Designing a minibinder against RsfS

The target is the ribosomal silencing factor RsfS from Bacillota.

Target sequence: MTDSKTLVREIVKVLDEKKAMNIVAIETEEVTIVSDFFVIASGMSNTHTKSLADDVEYEIKKRLGIDPEHIEGRATGWILLDYGSVIVHVFQQESREYYNLERLWTDAKVFDISDILTQD

Starting binder sequence: MNFAGLSKEEVEEKIKNLIRILEERRDELTAEEIIEILEIGRQLAKDHGLENAGMLKILKDYVEKNGLKRKDEVIDFMINIFKDMLKQARAQ

The predicted pose of the binder on its target:
């Protein structure tokens, strides 16, 4: 059984390996019924943002055998990968500031991912 | 609710109207009205292949659970999503 915490941690590993910026995991279970976690990260450009989303999809399938239920937003600076229990948000950095998604969940608990982040 | 029969121009006009309502009635909108606007936007996106329907569902859930908590931020988010949807509709 792949639980949502294991999925979150693997997604964060992929994002970190692919040089995503400002990776945050938020526990959403007490705020919404849609998911247990958000994972939020920034790409340096629209191209990097798309590549990050593609890499997450590819690597999570490869490592865990899991496909997202839904992907959207590739035509925008905000890409969403819906894994059910975990929703991944990859923003081009300027779009992240514009939408400020995190402001809606300021009361939610931050999931500690500091042990996952690696050095090259 | 089914918007599949709408023309491109009708889709654009509906999205513009949703934006107008959010901008002009911001202070008066109830949680139930915001939920209805989110559902209309979600169905338009589904029927016409516009992205961001997933996020509209997430916002709907947020309002259902939290009411009008952070109302201005929710409405601003909705306006931005609908503006992106309008841009997509025009490109089709």
């Amino acid at each position: 059984m792949t639980d949502s915490k294991t999925l979150v941690r693997e997604i964060v590993k992929v994002l970190d390996e692919k040089k995503a910026m400002n990776i945050v995991a938020i526990e959403t279970e007490e705020v919404t019924i849609v998911s247990d976690f958000f994972v939020i990260a920034s790409g340096m450009s629209n191209t990097h943002t798309k590549s990050l989303a593609d890499d997450v999809e590819y690597e999570i399938k490869k490592r865990l055998g899991i496909d997202p239920e839904h992907i959207e937003g590739r035509a925008t600076g905000w890409i969403l990968l819906d894994y059910g229990s975990v929703i991944v948000h990859v923003f081009q950095q300027e779009s992240r500031e514009y939408y400020n998604l995190e402001r809606l969940w300021t009361d939610a608990k931050v999931f500690d991912i500091s042990d996952i982040l690696t050095q090259d | 609710m089914n918007f599949a029969g709408l023309s491109k121009e009708e889709v654009e006009e509906k999205i513009k109207n949703l934006i107008r309502i959010l901008e002009e009635r911001r202070d008066e909108l109830t949680a139930e009205e915001i939920i209805e606007i989110l559902e209309i936007g979600r169905q338009l996106a589904k029927d016409h292949g516009l992205e961001n329907a997933g996020m509209l569902k997430i916002l709907k859930d947020y309002v259902e659970k939290n009411g009008l908590k952070r109302k201005d931020e929710v409405i601003d988010f909705m306006i931005n999503i609908f503006k992106d949807m309008l841009k997509q509709a025009r490109a089709q």

Every structure and every effect on binding described here is computed, not measured.

1. The first candidate makes the changes D61G/K69Q in the starting binder, our initial baseline. D61, in binder helix 3, hydrogen-bonds to target T32 and the backbone of I33 and V34, while the loop residue K69 forms a salt bridge with target D107. Predicted affinity following D61G/K69Q, with the baseline as reference, is maintained. G61 only grazes its target neighbours and Q69 finds no lasting partner, so the original interactions appear dispensable. Changes that merely match the baseline are not carried forward.

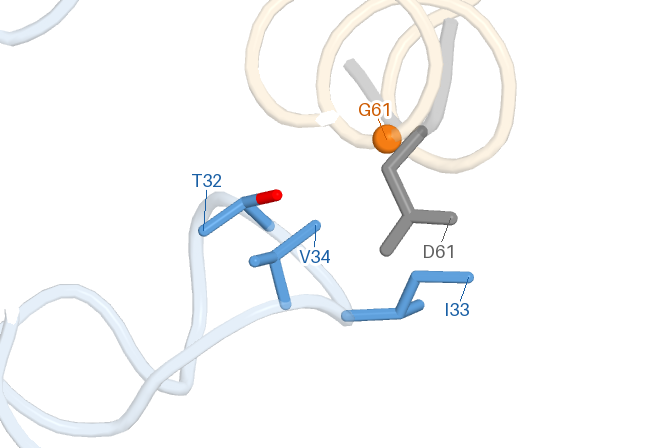
D61G, with the old side chain in gray, the new residue in orange and target T32, I33 and V34 in blue. Throughout, dashed lines are the polar contacts of just the one model drawn; a bond that most other predictions lack is treated as absent in the text.

2. Next comes N52L/E73D. The binder's N52, in a loop, bonds through its backbone to target E72, and its E73, in helix 4, rests against target R103. With both changes in place, the target is predicted to be engaged as well as by the baseline. L52 trades its hydrogen bond for contact with target W78, while the shorter D73 adds a salt bridge to R103. These differences may be minor or may cancel.

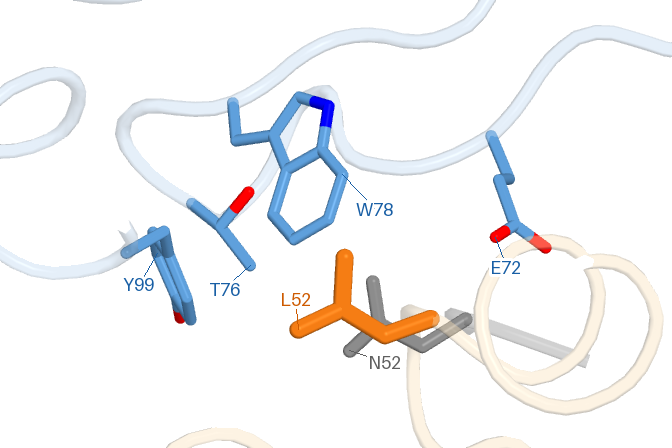
N52L beside target E72, T76, W78 and Y99.

3. D61F/K69R replaces the aspartate bonded to the target's T32–V34 loop and the lysine paired with target D107. In the model, the changes seem to do nothing. F61 lies against target V34, and R69 hardly reaches D107. Nonpolar contact may offset the lost hydrogen bonds, though the glycine result suggests there is little to offset.

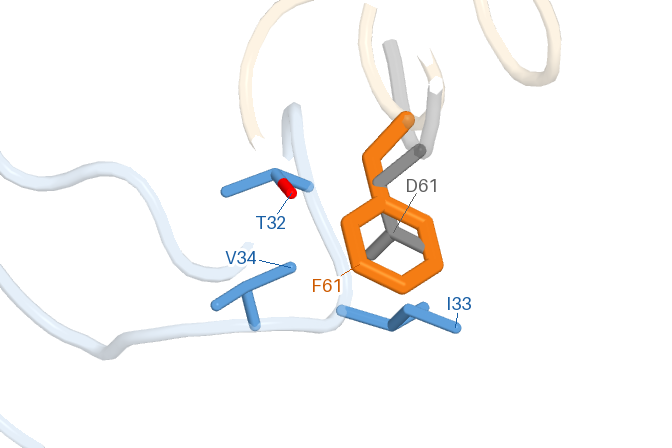
D61F against target T32, I33 and V34.

4. I58M/E73R alters both interface helices. I58, in helix 3, sits against target I87 and W105, and E73 against target R103. Relative to the baseline, computed affinity decreases, and the pair is dropped. The binder can no longer be placed reliably, so its new contacts are unknown. A flexible methionine might fill the hydrophobic site less well than branched isoleucine, or arginine might repel R103; this candidate cannot separate the two.

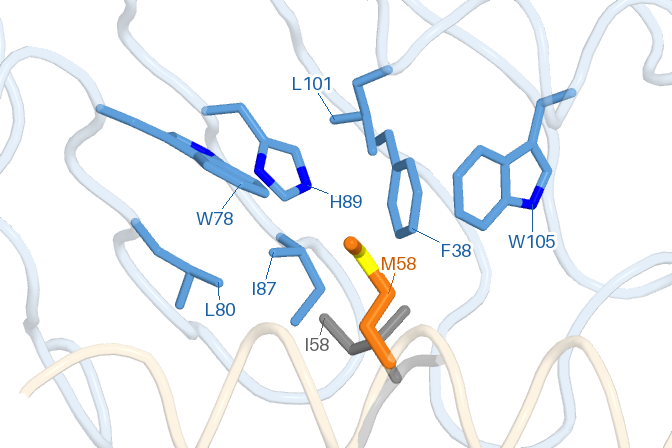
I58M among target F38, W78, L80, I87 and W105.

5. In E51D/D61G, the first change shortens a loop glutamate that bonds to the backbone of target G73 and R74, and the second removes the side chain facing target T32–V34. The modelled binder engages the target about as well as the baseline does. D51 keeps the bond to G73, while G61 makes little contact. Elsewhere, binder K57 gains a salt bridge to target D82, but binder N80 and D84 lose their hydrogen bonds to target Y98 and Y99, perhaps an even exchange.

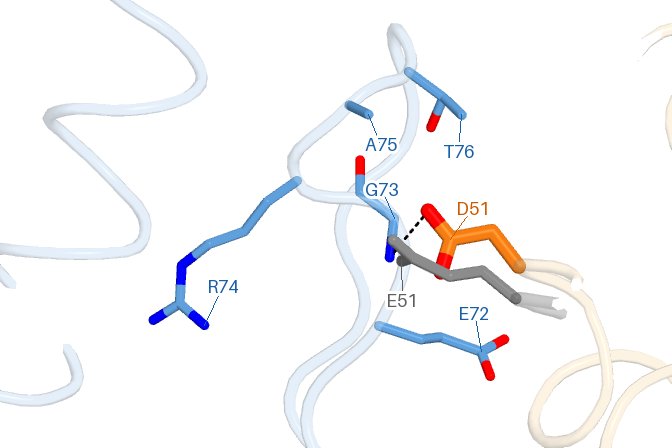
E51D beside the target stretch from E72 to T76.

6. D61G/E73A removes the acidic side chains that meet target T32–V34 and R103. The changes appear to make no difference to predicted binding. A73 still touches R103, G61 is nearly out of contact, and binder K57 reaches target V34 and D82. Position 73 apparently does not need a negative charge, even beside an arginine.

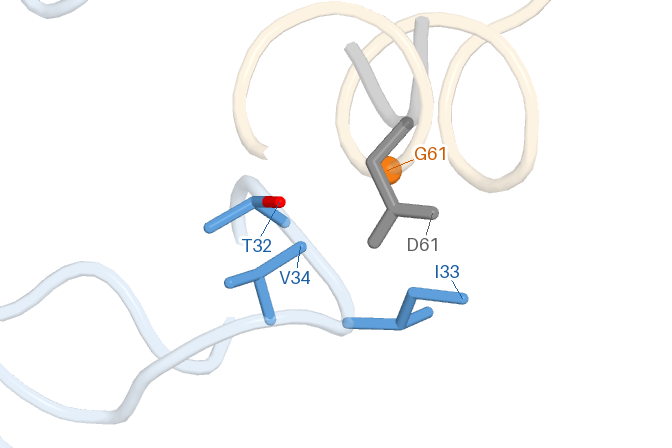
D61G next to target T32, I33 and V34.

7. L59R/E73M replaces a helix 3 leucine that only brushes target L104, along with the glutamate beside target R103. Predicted affinity falls far below that of the baseline, which stays in place. No dependable bound arrangement emerges to explain the loss. Since L59 has so little target contact, it may support the binder's own core, where a charge would be costly, but M73 could also contribute.

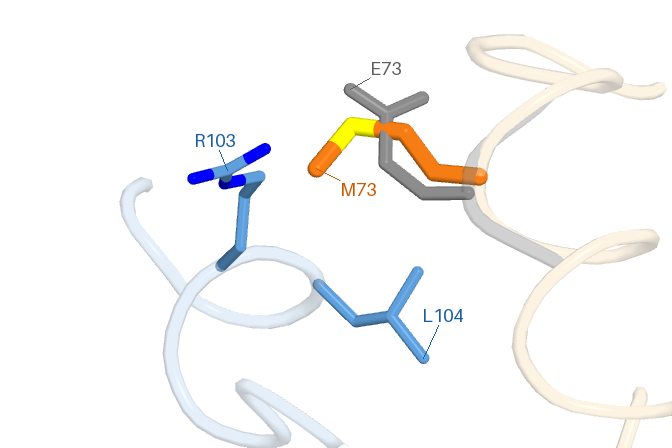
E73M, laid onto the earlier design's pose, with target R103 and L104.

8. Consider K65R/R70V. K65, in helix 3, bonds to the backbone of target E30 and touches V31; the loop residue R70 contacts target R103, L104 and T106 and pairs with D107. With these changes, the target is expected to be held as well as by the baseline. R65 keeps the lysine's contacts and adds target T32, whereas V70 only skims L104. Even a well-connected residue can be replaceable, possibly because exposed polar bonds gain little over bonds to water.

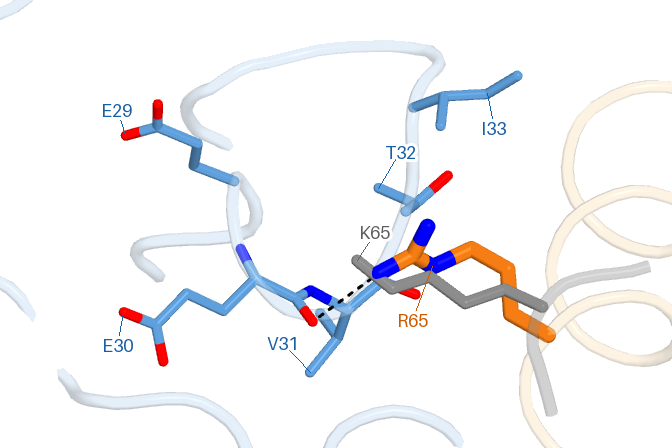
K65R alongside target E30, V31 and T32.

9. D61L/K69R again replaces the binder's partners for target T32–V34 and D107. The pair seems neither to help nor to hurt in the prediction. L61 leans on V34, and this time R69 does form the salt bridge with D107. Candidate 3 fares the same without that bridge, suggesting that it contributes little.

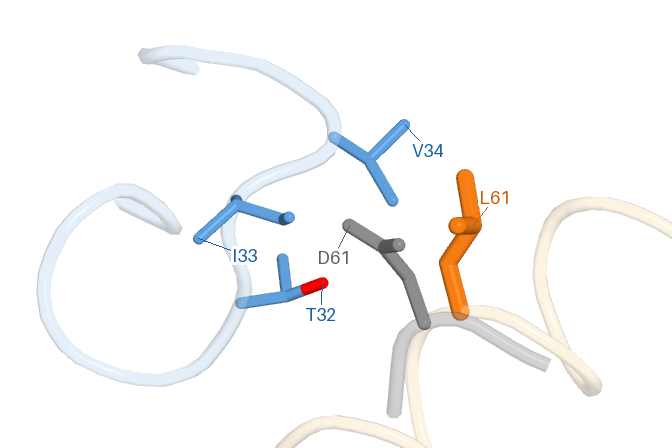
D61L facing target T32, I33 and V34.

10. E73R/F77Y makes both its changes in helix 4, where E73 touches target R103 and F77 nestles among target W78, Y99, L101 and L104. Modelled affinity decreases against the baseline, and neither change is kept. The complex is too uncertain for its contacts to be read. Tyrosine may put a hydroxyl into a largely nonpolar pocket, but E73R also appears in candidate 4, which makes repulsion from R103 a plausible shared cause.

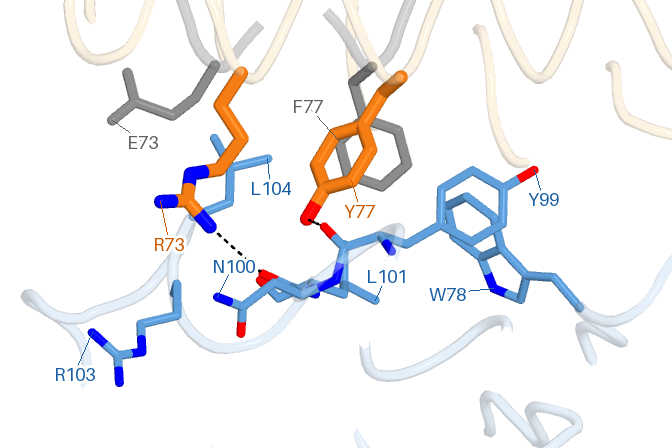
E73R/F77Y with target W78, Y99, L101, R103 and L104.

11. E51P/G54A replaces the glutamate bonded to the backbone of target G73 and R74, and a helix 3 glycine whose own backbone bonds to target E72. The computed engagement of the target is as good as the baseline's. P51 has no persistent contact, while A54 keeps the backbone bond and touches target L80. Position 54 evidently has room for a side chain.

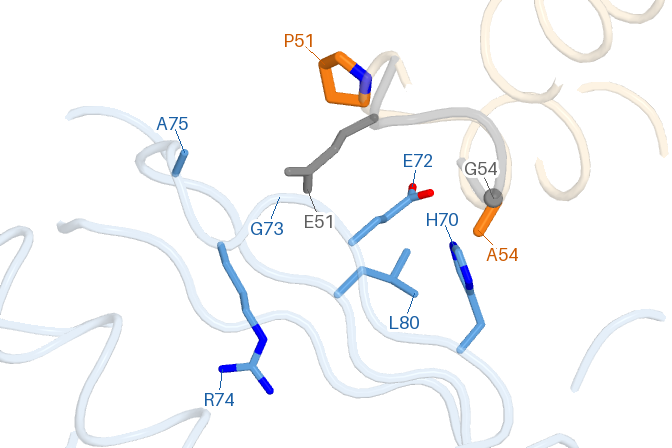
E51P/G54A near target E72, G73, R74 and L80.

12. D61E/K69Y lengthens the acid facing target T32–V34 and puts an aromatic ring in place of the lysine paired with target D107. The changes seem to leave predicted binding where it is. E61 touches I33 and V34 without the old hydrogen bonds, and Y69 hydrogen-bonds to D107. Both positions appear to accept quite different chemistry.

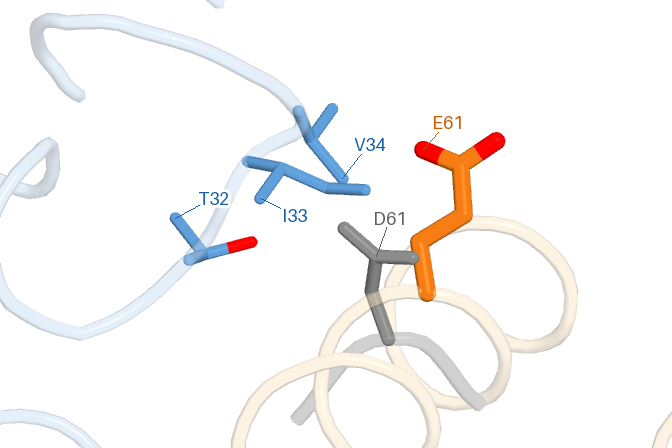
D61E beside target T32, I33 and V34.

13. K65L alone replaces the lysine that touches target V31 and bonds to the backbone of E30. Expected affinity, compared with the baseline, is maintained. L65 rests on target V31 and T32, and binder D61 loses its hydrogen bonds to target T32 and I33. The positive charge at position 65 therefore seems unnecessary.

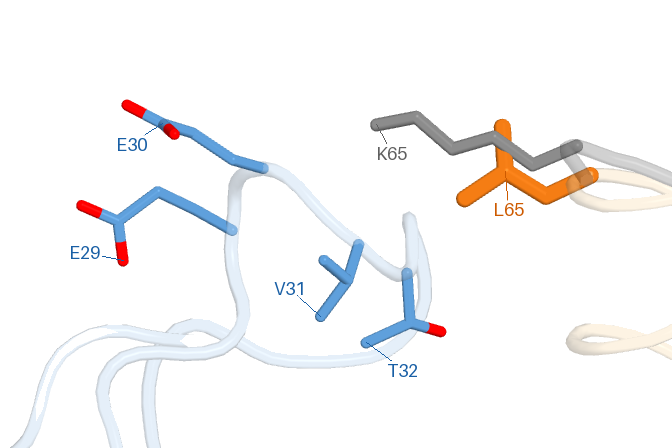
K65L with target E29, E30, V31 and T32.

14. N52R changes the loop asparagine that meets target E72 through its backbone. With N52R in place, the target is predicted to be engaged better than by the baseline, and this candidate becomes the new baseline. R52 hydrogen-bonds to target T76 and the backbone of W78, and also lies against W78, while binder E51 loses its bond to target R74. Arginine probably suits this site because it combines reach, a surface for packing and hydrogen-bond donors at its tip.

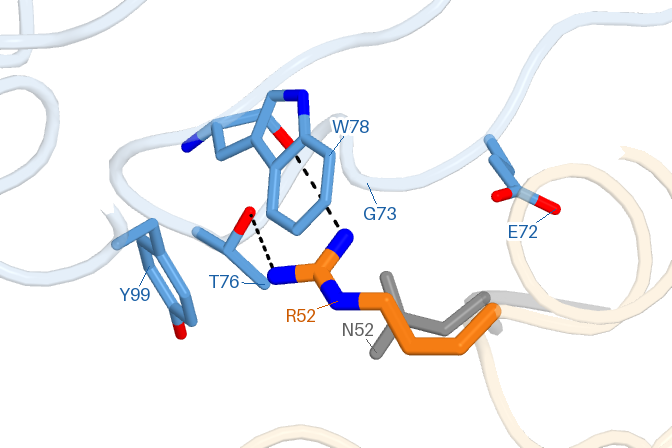
N52R among target E72, T76, W78 and Y99.

15. D61S/K65S shortens two helix 3 side chains. In the current baseline, D61 touches target I33 and V34, while K65 touches target V31 and T32 and bonds to the backbone of E29. The changes seem to help predicted binding, and both join N52R in the baseline. S61 hydrogen-bonds to T32 and touches V34, S65 largely withdraws, and binder Y62 gains packing and a hydrogen bond at target L104. The serines may let the helix settle more favorably, but neither can be credited alone.

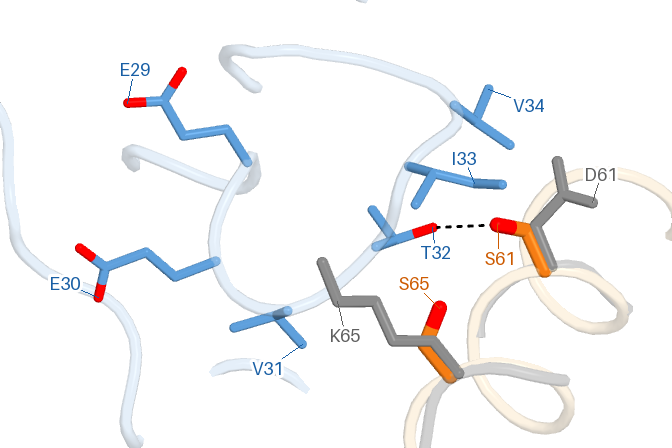
D61S/K65S along the target stretch from E29 to V34.

16. E51Y replaces the glutamate that now touches target G73 and bonds to its backbone. Computed affinity stays at the level of the baseline, so the glutamate remains. Y51 lies against target T76 instead. Together with the aspartate and proline variants, this suggests a permissive position.

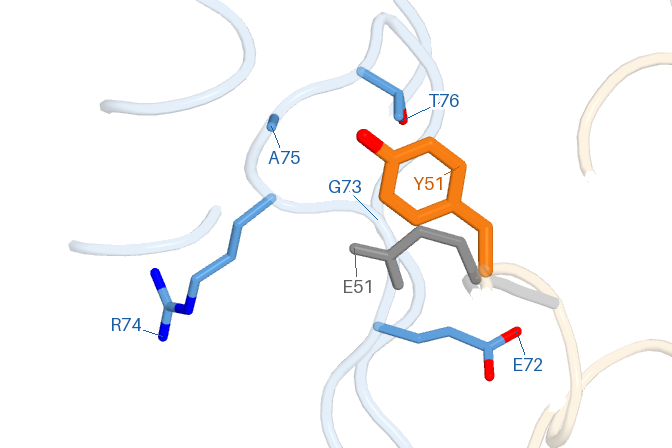
E51Y near target G73, R74 and T76.

17. R52F exchanges the arginine bonded to target T76 and W78 for an aromatic ring. In the model, the target is engaged worse than by the baseline, so R52 stays. F52 makes only glancing contact with target E72, T76 and Y99, and binder M55 loses touch with target L101. Leucine brings no gain in candidate 2 either, so arginine's polar tip probably supplies something that hydrophobic bulk cannot.

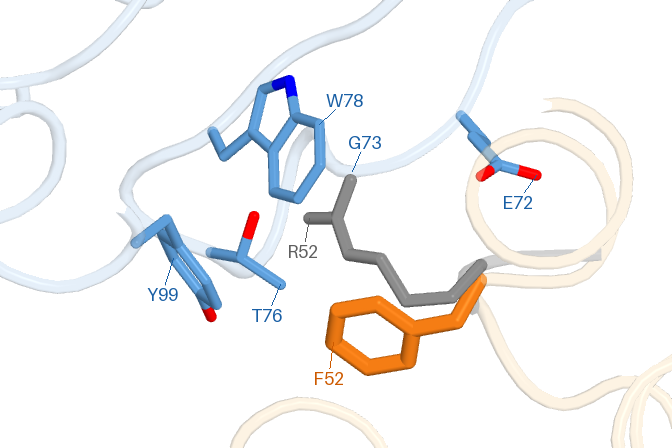
R52F with target E72, T76, W78 and Y99.

18. G54R/N80K introduces two positive charges. G54 bonds through its backbone to target E72, and N80, in helix 4, hydrogen-bonds to target Y98 and touches both Y98 and Y99. The changes appear to improve predicted binding and are kept. R54 retains the backbone bond, lies against target H70 and forms a salt bridge with target D82. K80 stays on both tyrosines and bonds to the backbone of Y98, while binder I58 gains contact with target V34. The new charge pair is an attractive explanation, although neither change is tested alone.

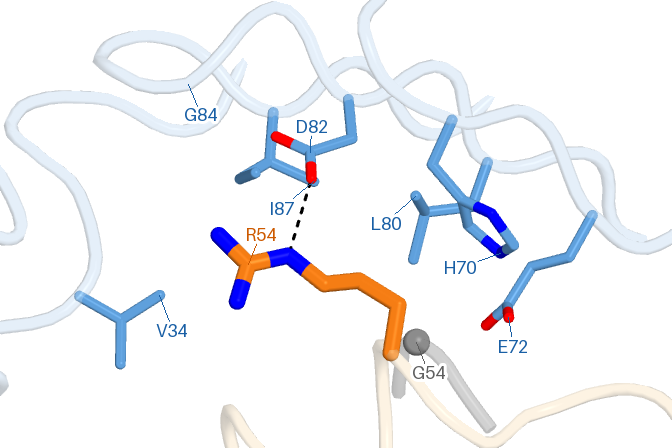
G54R among target H70, E72, L80 and D82.

The best design carries N52R/G54R/D61S/K65S/N80K and is predicted to bind far better than the starting binder.

Final binder sequence: MNFAGLSKEEVEEKIKNLIRILEERRDELTAEEIIEILEIGRQLAKDHGLERARMLKILKSYVESNGLKRKDEVIDFMIKIFKDMLKQARAQ

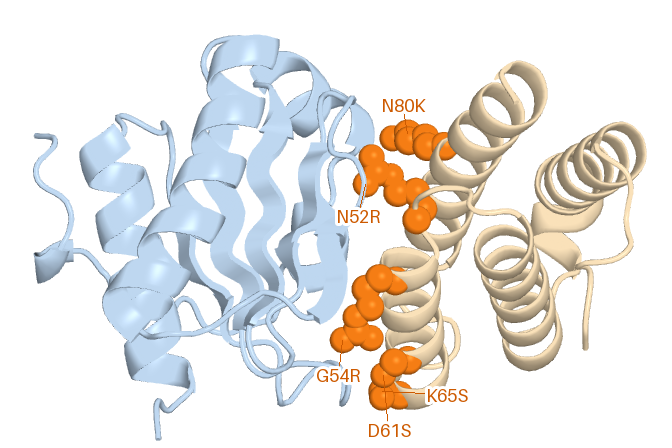
The final complex, with the target pale blue, the binder pale orange and side chains that differ from the start as orange spheres.

The predictions favor a binder with a hydrophobic center. Binder M55, I58, Y62 and F77 cover the target surface formed by W78, L80, I87, L101, L104 and W105, while the backbone of binder positions 52 to 55 holds target E72. The case for this center rests mostly on contacts, since M55 and Y62 are never varied, and I58 and F77 change only alongside E73R.

Around it, the predictions favor long, basic side chains that reach specific partners. The clearest is arginine at binder position 52, against target T76 and W78. Arginine at 54, facing target D82, and lysine at 80, on target Y98 and Y99, are favored as a pair. So are small polar serines at 61 and 65, beside the target's V31–V34 loop. Binder positions 51 and 69 tolerate varied side chains, and 70 accepts valine, at least alongside K65R.

The predictions disfavor trading the arginine at binder position 52 for phenylalanine. They also favor an acidic or small residue at 73, next to target R103: every candidate with arginine or methionine there loses predicted affinity. Each of those also carries I58M, L59R or F77Y, so the same caution extends to disturbing the binder's hydrophobic residues, particularly with a charge.